# Mutations in a minibinder against a Lactobacillus PAS domain-containing protein

Target, a PAS domain-containing protein from Lactobacillus: MSGKGQAQRYSGQGQKHLRAQLGFTLHDIASNIPVALMIYSQEDGRILFVNQGTLQLLGYDNLWDFYDEVNTQAVHVVAPRDLQRVTDWLKKFKDNQQESDQLKYRVINRGGGEIKVLANFHLVENPHYGPIIYQTLMTI

Starting binder: GKLSEEEKKDIKELFQENFYVAPDMTVEAALEILLEFFKITGMLKNEKFKEAYEKLKELLEAAKQ

Predicted starting complex, target first:
């Protein structure tokens, strides 16, 4: 009799193992993504998904502070002096039905400092959210 | 197999520990978004992320049921 295989089959240990394994997997992914990622709806600008790299770039200590400060709108990360230019550029991107492109612009961090980034944009059709933008940001 | 509602809640909590994820986002949507990120960025060239990708794909199929 071996308790190893039987325990996983007859107990909640299988579920606990799955949760731990998935936690390691997600943590490993989040820790090893080399770029800041911000995903938002093309239609209403709402932020849907952000990784730790974006929080670090923008100077936020945790996800709650980011959510509270940014008020769920992707354009709020854009430095004020670049806001009109980026907004106009995004409108052209949408109107021209572009699938990908790049733009250099400035983001504003939590302390009010500006950081120049190269942003890559990818349009993806999502079955739940419609057209969404995958934006990656790299400090330049 | 099919994921219970408790399992889906656990998975969403794990996502929220590692990423900002919109409060109304389902587990299925979060998984789909992450899987597509792997494809767009070329992370699948790294064998470590290939393994993670396949595990997440299996989880997505279970969540869809």
């Amino acid at each position: 009799m071996s308790g190893k295989g039987q325990a996983q089959r007859y107990s909640g240990q299988g579920q606990k193992h799955l949760r731990a394994q998935l936690g390691f997997t997600l943590h490993d992914i989040a820790s090893n993504i080399p770029v800041a990622l911000m995903i938002y709806s093309q239609e209403d600008g709402r932020i849907l998904f952000v990784n730790q790299g974006t929080l670090q770039l923008l100077g936020y200590d945790n996800l709650w502070d980011f959510y509270d400060e940014v008020n769920t709108q992707a354009v709020h990360v854009v430095a004020p002096r670049d806001l009109q230019r980026v907004t106009d550029w995004l409108k052209k991107f949408k109107d021209n039905q572009q699938e990908s492109d790049q733009l250099k612009y400035r983001v504003i961090n939590r302390g009010g400092g500006e950081i120049k980034v190269l942003a890559n944009f990818h349009l993806v059709e999502n079955p739940h959210y419609g057209p969404i933008i995958y934006q990656t940001l790299m400090t330049i | 197999g099919k994921l219970s509602e408790e399992e889906k809640k656990d998975i969403k909590e794990l996502f929220q520990e590692n990423f900002y994820v919109a409060p109304d986002m389902t587990v299925e949507a979060a998984l789909e978004i992450l899987l597509e990120f792997f494809k767009i960025t070329g992370m699948l060239k790294n064998e470590k992320f290939k393994e993670a990708y396949e595990k997440l794909k299996e989880l997505l199929e279970a969540a869809k049921q």

All structures and binding effects here are computed, so however plausible they seem, none has been measured.

1. Q: Binder Glu17 grazes target Arg19, and binder Ile40 packs against target His122 and Tyr134. Is the p.Glu17Phe/p.Ile40Val mutant going to bind worse than the parent, meaning the best design so far? A: Yes, far worse, by prediction. Phe17 finds no steady partner, while Val40 keeps both neighbors and adds a backbone hydrogen bond to His122. Removing a negative charge near arginine and shortening a packing side chain may both cost something.

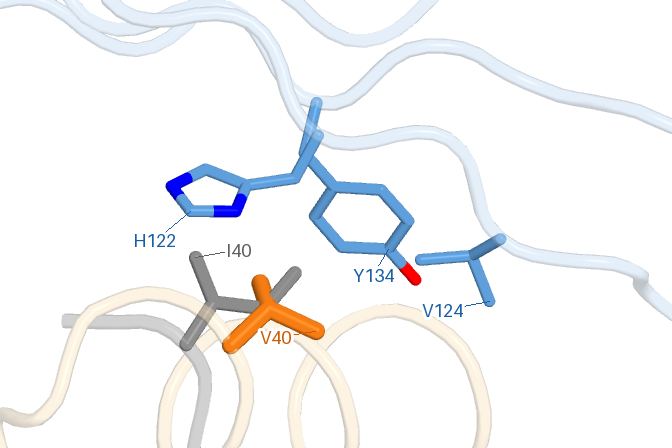
The p.Ile40Val site beside target His122, Val124 and Tyr134, with the old side chain gray, the new one orange and target residues blue. Each close-up shows one of several predicted models, with close polar atoms joined by dashes; the text counts only contacts that most of the models share.

2. Q: Binder Leu34 rests on target Ile29, and binder Phe37 on target Ile33, Leu37 and Tyr134. Up, down or flat: how does p.Leu34Lys/p.Phe37Tyr affect binding? A: Far down, as modelled. The mutant has no reliable pose. A charge and a hydroxyl probably suit this greasy surface poorly, though either could be responsible.

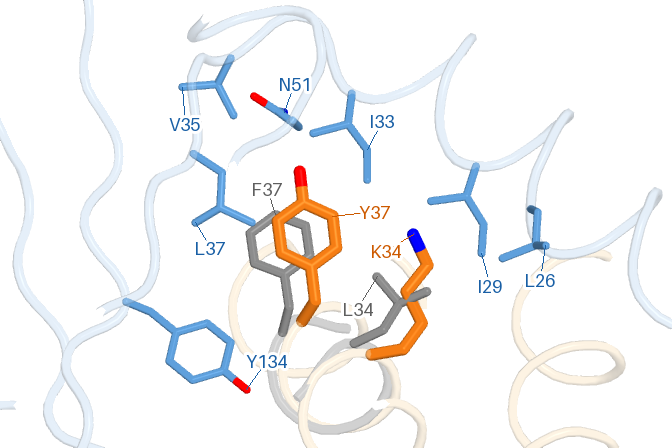
The p.Leu34Lys/p.Phe37Tyr sites, with target residues including Ile29, Ile33, Leu37 and Tyr134.

3. Q: Binder Gln16 and Ala30 only brush target Leu63 and Phe49, respectively. How does p.Gln16Met/p.Ala30Tyr bind compared with the parent? A: It is predicted to bind much more weakly. Neither new side chain holds a target contact, and binder Phe15, Phe19 and Tyr20 lose some packing. The bulky tyrosine may disturb the binder's own fold.

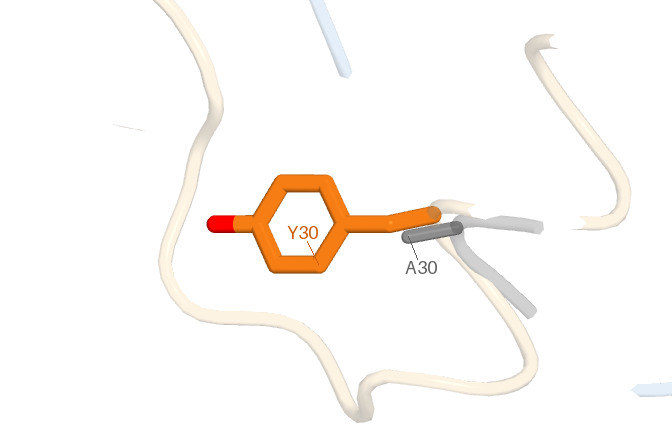
The p.Ala30Tyr site, with no target residue near enough to draw.

4. Q: Binder Gln16 skims target Leu63, and binder Ile40 lies against target His122 and Tyr134. Would p.Gln16Leu/p.Ile40Val hurt binding? A: Yes, it is predicted to hurt. Leu16 has no lasting contact, and Val40 keeps isoleucine's partners. Both Val40 mutants fall behind, hinting that isoleucine's extra carbon matters, but neither tests it alone.

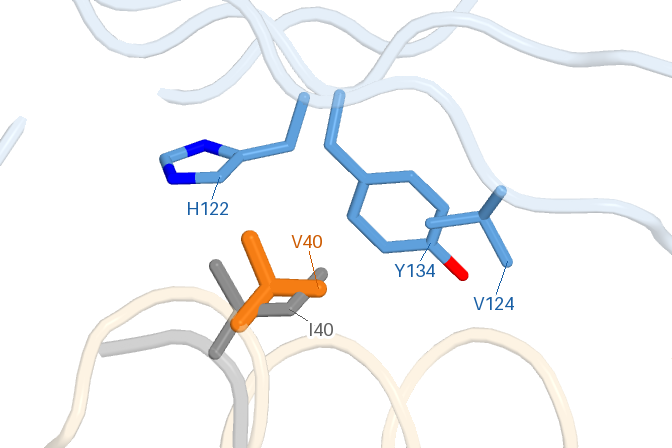
The p.Ile40Val site among target His122, Val124 and Tyr134.

5. Q: Binder Gln16 lightly touches target Leu63, as binder Lys55 does target Thr25. Does p.Gln16Phe/p.Lys55Leu improve the fit to the target? A: No, computed binding worsens. Phe16 still only grazes Leu63, while Leu55 gains packing on target Gln21 and Leu22. These contacts leave the decline unexplained, although every hydrophobic replacement for Gln16 has come in a poorer mutant.

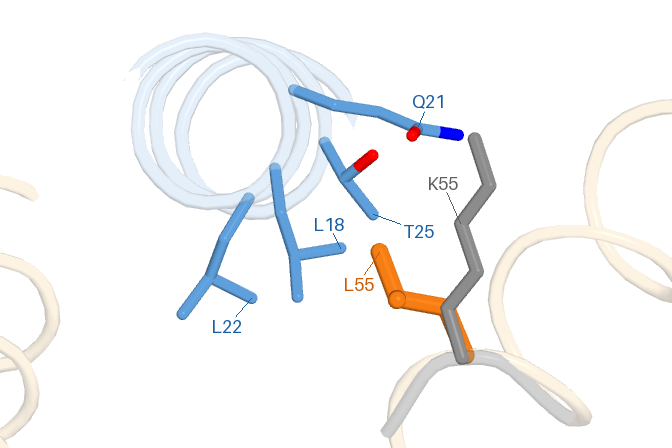
The p.Lys55Leu site near target Leu18, Gln21, Leu22 and Thr25.

6. Q: Binder Glu13 forms a salt bridge with target Arg19, and binder Phe15 packs on target Leu26 and Phe49. What consequence does p.Glu13Tyr/p.Phe15Asp have? A: Predicted binding becomes weaker. Tyr13 has no steady partner, and Asp15 just reaches target His27. The binder shifts, forming new contacts but losing its Asp10 salt bridge to Arg19. Aspartate is probably a poor substitute for a ring on this hydrophobic patch.

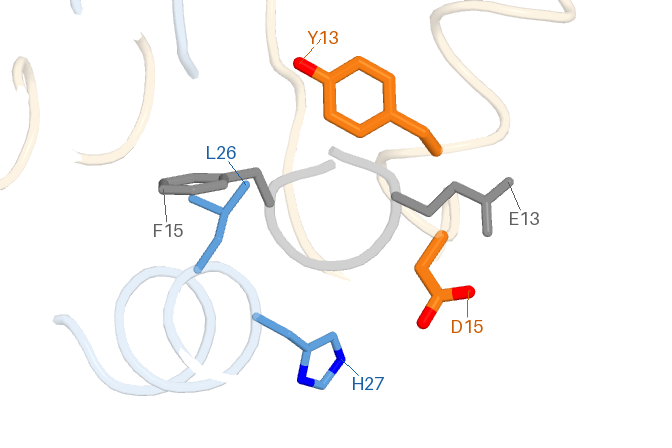
The p.Glu13Tyr/p.Phe15Asp sites with target Leu26 and His27, the old binder overlaid on the new pose.

7. Q: Binder Leu14 sits against target Arg19, Leu22 and Gly23, and binder Phe38 against target Ile29. Is p.Leu14Trp/p.Phe38Leu going to bind worse? A: No, about equally in the prediction, and the parent stays. Trp14 packs on target Leu26, which binder Phe15 and Asn18 relinquish, and Leu38 only skims Ile29. Keeping both positions hydrophobic may make the rearrangement tolerable.

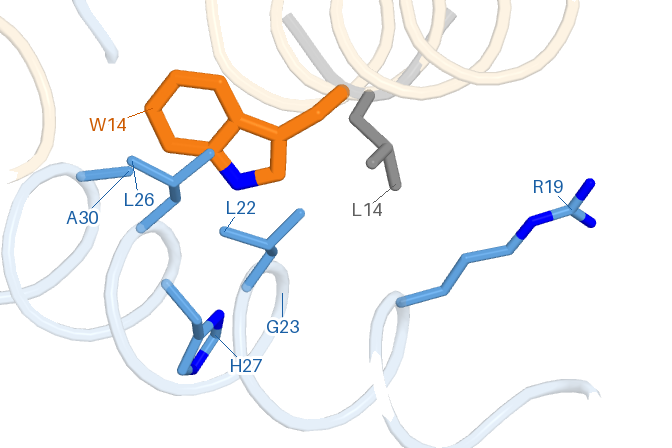
The p.Leu14Trp site, with target residues including Arg19, Leu22, Gly23 and Leu26.

8. Q: Binder Ile11 packs on target Leu22, and binder Phe38 on target Ile29. Up, down or flat for p.Ile11Gln/p.Phe38Lys? A: Predicted binding goes sharply down. No dependable bound arrangement emerges. Both mutations put polar groups against aliphatic side chains, which likely cannot compensate them for shedding water.

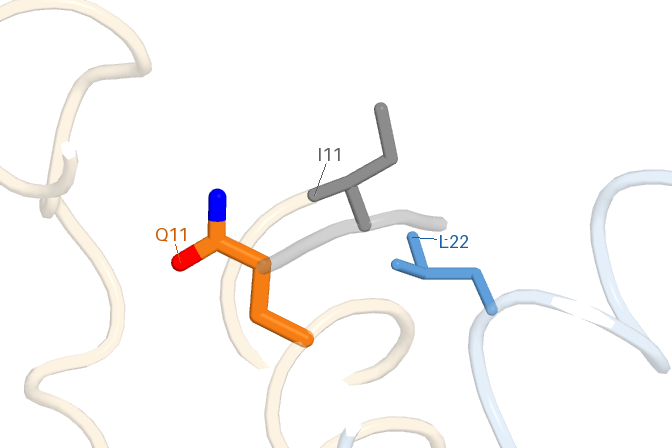
The p.Ile11Gln site by target Leu22, with the mutant overlaid on the parent's pose.

9. Q: Binder Tyr20 packs along target Ile47 to Val50 and on Tyr67, with a backbone hydrogen bond to Val50. Binder Glu36 lies on target Val124 and Tyr134. How does p.Tyr20Phe/p.Glu36Met compare with the parent? A: It is expected to bind about as well and is not kept. Phe20 retains the backbone bond and trades target Phe49 for Leu63, while Met36 keeps glutamate's neighbors. Neither the hydroxyl nor the charge appears essential.

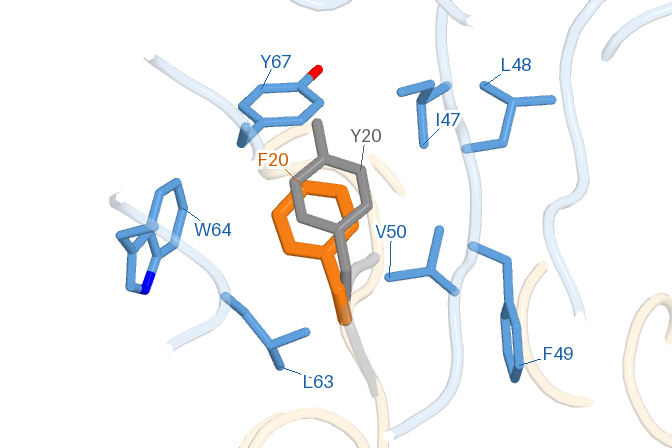
The p.Tyr20Phe site, with target residues including Ile47, Val50, Leu63 and Tyr67.

10. Q: Binder Phe19 contacts target Ala30, Phe49 and Asn51, and binder Asp24 pairs with target Arg46. Would p.Phe19Trp/p.Asp24Glu hurt binding? A: Yes, the prediction is that it would. Glu24 keeps the salt bridge and Trp19 additionally reaches target Leu26 and Ile29, but binder Leu34 loses Ile29. The larger ring may crowd out its neighbor.

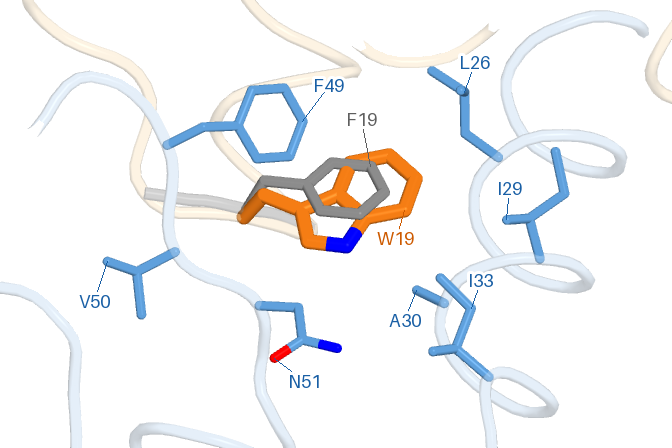
The p.Phe19Trp site, with target residues including Leu26, Ile29, Ala30, Phe49 and Asn51.

11. Q: Binder Glu28 grazes target His128, and binder Ile40 packs on target His122 and Tyr134. Does p.Glu28Ser/p.Ile40Ala improve complementarity? A: No, modelled binding worsens greatly. Ser28 has no stable contact, and Ala40 only brushes target His122 and Val124. Alanine is probably too short to cover these strands, consistent with the Val40 mutants.

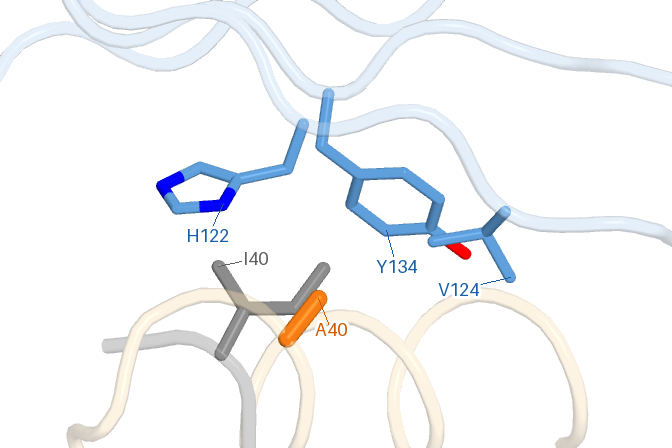
The p.Ile40Ala site facing target His122, Val124 and Tyr134.

12. Q: Binder Tyr20 spans target Ile47 to Val50 and Tyr67, and binder Leu59 touches target Leu22. What does p.Tyr20Gly/p.Leu59Ile do to binding? A: Predicted binding becomes stronger, and this mutant becomes the parent. Gly20 gives up the ring's packing but keeps the backbone bond to Val50. Ile59 packs on target Leu18 and Leu22, and binder Glu7 and Asp10 gain contacts with target Leu18 and Gln15, respectively. The backbone seems to be what counts at position 20, though either mutation could drive the gain.

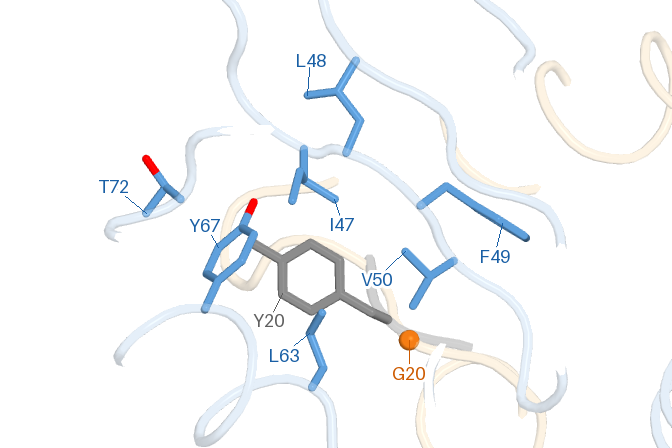
The p.Tyr20Gly site, with target residues including Ile47, Leu48, Phe49, Val50 and Tyr67.

13. Q: In the new parent, binder Asn18 packs on target Leu26 and His27, and binder Met43 skims target Ile33. Is p.Asn18Tyr/p.Met43Leu going to bind worse? A: Yes, worse, as computed. Tyr18 adds target Ala30, but Leu43 has no steady contact. Salt bridges from binder Glu17 to target Arg19 and binder Lys48 to target Asp28 disappear, perhaps reflecting a less favorable seating.

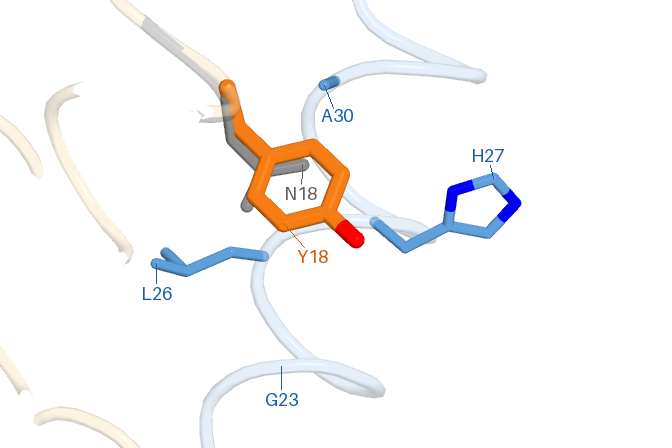
The p.Asn18Tyr site beside target Gly23, Leu26, His27 and Ala30.

14. Q: Binder Phe15 rests on target Leu26 and Phe49, and binder Phe38 on target Ile29. Up, down or flat for p.Phe15Arg/p.Phe38Tyr? A: Far down, by prediction. The binder has no convincing placement. As with Asp15 and Lys38, adding polarity at these positions probably conflicts with their nonpolar partners.

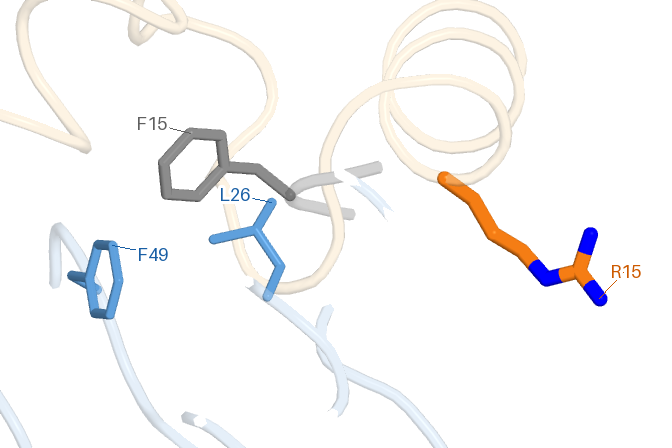
The p.Phe15Arg site by target Leu26 and Phe49, with the mutant overlaid on the parent's pose.

15. Q: Binder Lys48 makes a salt bridge with target Asp28, and binder Ala52 packs on target Ile29. How does p.Lys48Met/p.Ala52Gly compare with the parent? A: It is predicted to bind more tightly, and both mutations carry forward. Met48 packs on target Asn32, while Gly52 only grazes target Thr25 and Ile29. Binder Phe19, Ile40 and Leu56 gain packing on target Ile33, Val124 and Ile29, respectively. A closer fit may outweigh the lost salt bridge, but neither mutation is tested separately.

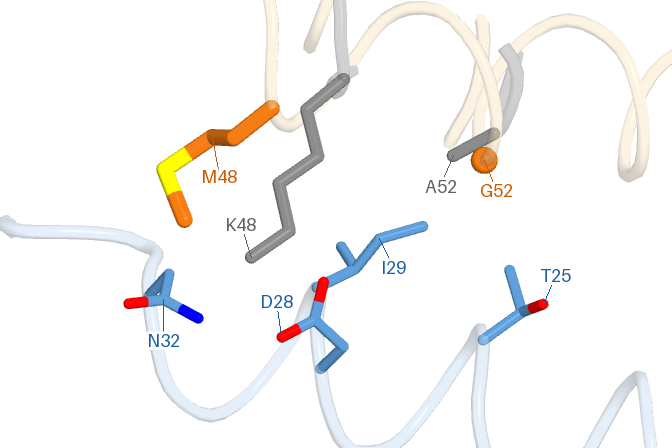
The p.Lys48Met/p.Ala52Gly sites near target Thr25, Asp28, Ile29 and Asn32.

16. Q: Binder Ile33 nestles among target Phe49, Tyr129, Ile132 and Tyr134, with a backbone hydrogen bond to Tyr134. Binder Lys55 brushes target Gln21 and Thr25. Would p.Ile33Leu/p.Lys55Arg hurt binding? A: Yes, it is predicted to hurt badly. Leu33 keeps the hydrogen bond but packs only on Phe49, and Arg55 remains peripheral. This pocket likely depends on isoleucine's particular shape.

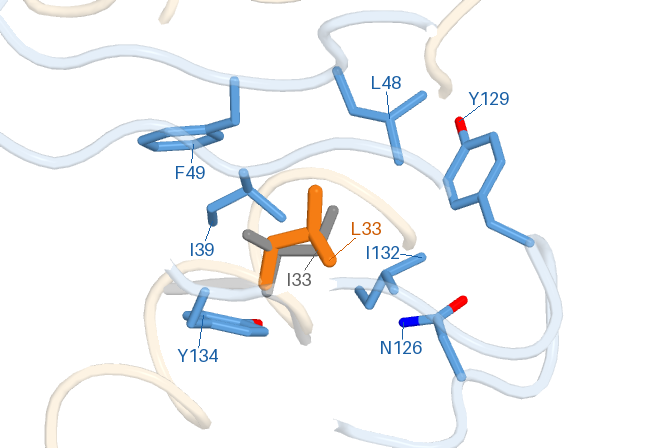
The p.Ile33Leu site, with target residues including Phe49, Tyr129, Ile132 and Tyr134.

17. Q: Binder Leu14 covers target Arg19, Leu22 and Gly23, and binder Phe15 meets target Leu26 and Phe49. Does p.Leu14Asn/p.Phe15Leu improve the fit? A: No, computed binding is much worse. Asn14 merely skims Gly23 and Leu26, Leu15 loses Phe49, and binder Glu13 loses its salt bridge to Arg19. Since Trp14 was tolerated, hydrophobic bulk here seems important.

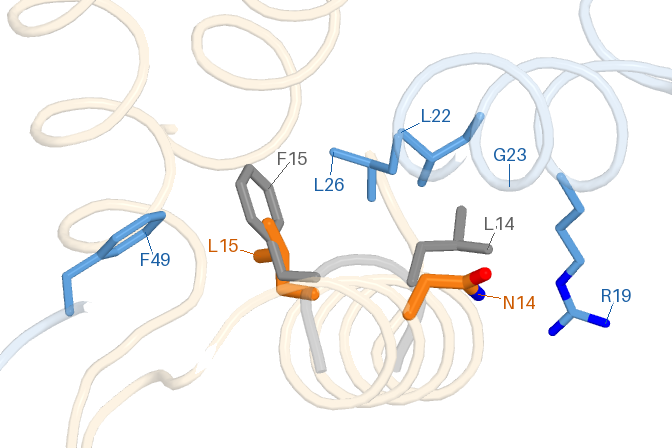
The p.Leu14Asn/p.Phe15Leu sites facing target Arg19, Leu22, Gly23, Leu26 and Phe49.

18. Q: Binder Glu28 now packs on target His128, and binder Ile33 on target Phe49, Tyr129, Ile132 and Tyr134. What consequence does p.Glu28Asp/p.Ile33Thr have? A: Predicted binding becomes far weaker. Asp28 hardly reaches His128. Thr33 keeps Phe49 and Tyr134 and gains target Ile39 but, like Leu33, loses Tyr129 and Ile132. Threonine is branched like isoleucine, yet probably too small and polar.

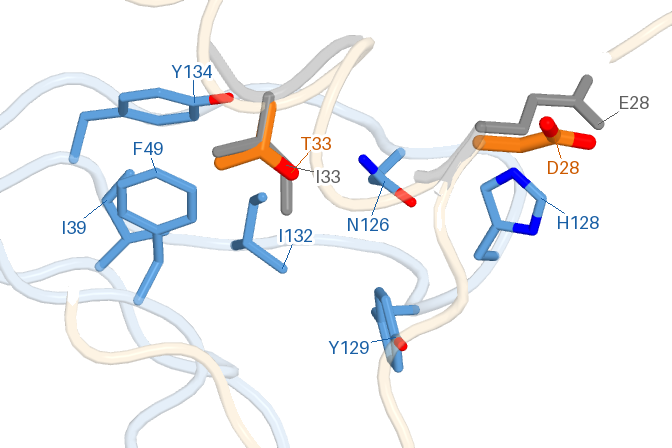
The p.Glu28Asp/p.Ile33Thr sites, with target residues including Phe49, His128, Tyr129, Ile132 and Tyr134.

The best design is mutant 15, which carries p.Tyr20Gly/p.Lys48Met/p.Ala52Gly/p.Leu59Ile. It is predicted to bind better than the start, with a confidently modelled interface.

Final binder: GKLSEEEKKDIKELFQENFGVAPDMTVEAALEILLEFFKITGMLKNEMFKEGYEKLKEILEAAKQ

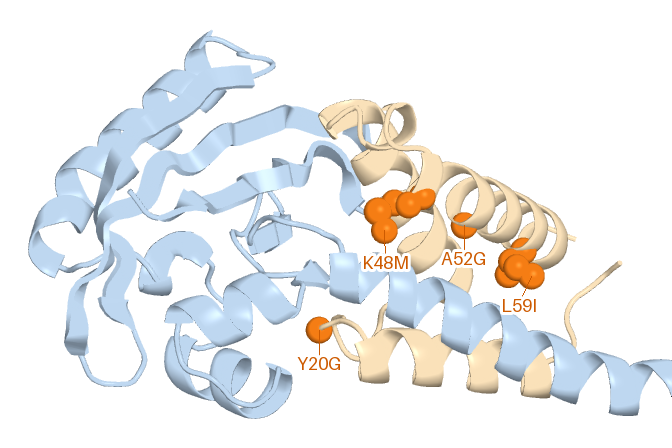
The final complex, with the target pale blue, the binder pale orange and side chains that differ from the start as orange spheres.

What does this target want from a binder? The predictions, all from paired mutations, favor hydrophobic coverage of target Leu22, Leu26, Ile29, Ile33 and Phe49, supplied by binder Ile11, a large nonpolar residue at 14, Phe15, Phe19, Phe37 and a nonpolar residue at 38. They favor isoleucine at binder positions 33 and 40, on either side of target Tyr134.

In the best model, binder acids surround target Arg19, binder Asp24 pairs with target Arg46, and the backbones of binder residues 20 and 22 bond to target Val50 and Leu48. Position 20 needs no ring, and Met48 with Gly52 is favored over the original lysine and alanine.

The predictions argue against polar groups on the hydrophobic face, shortening or reshaping binder Ile33 and Ile40, and adding hydrophobic bulk where it finds no steady partner, as at binder positions 16, 17 and 30.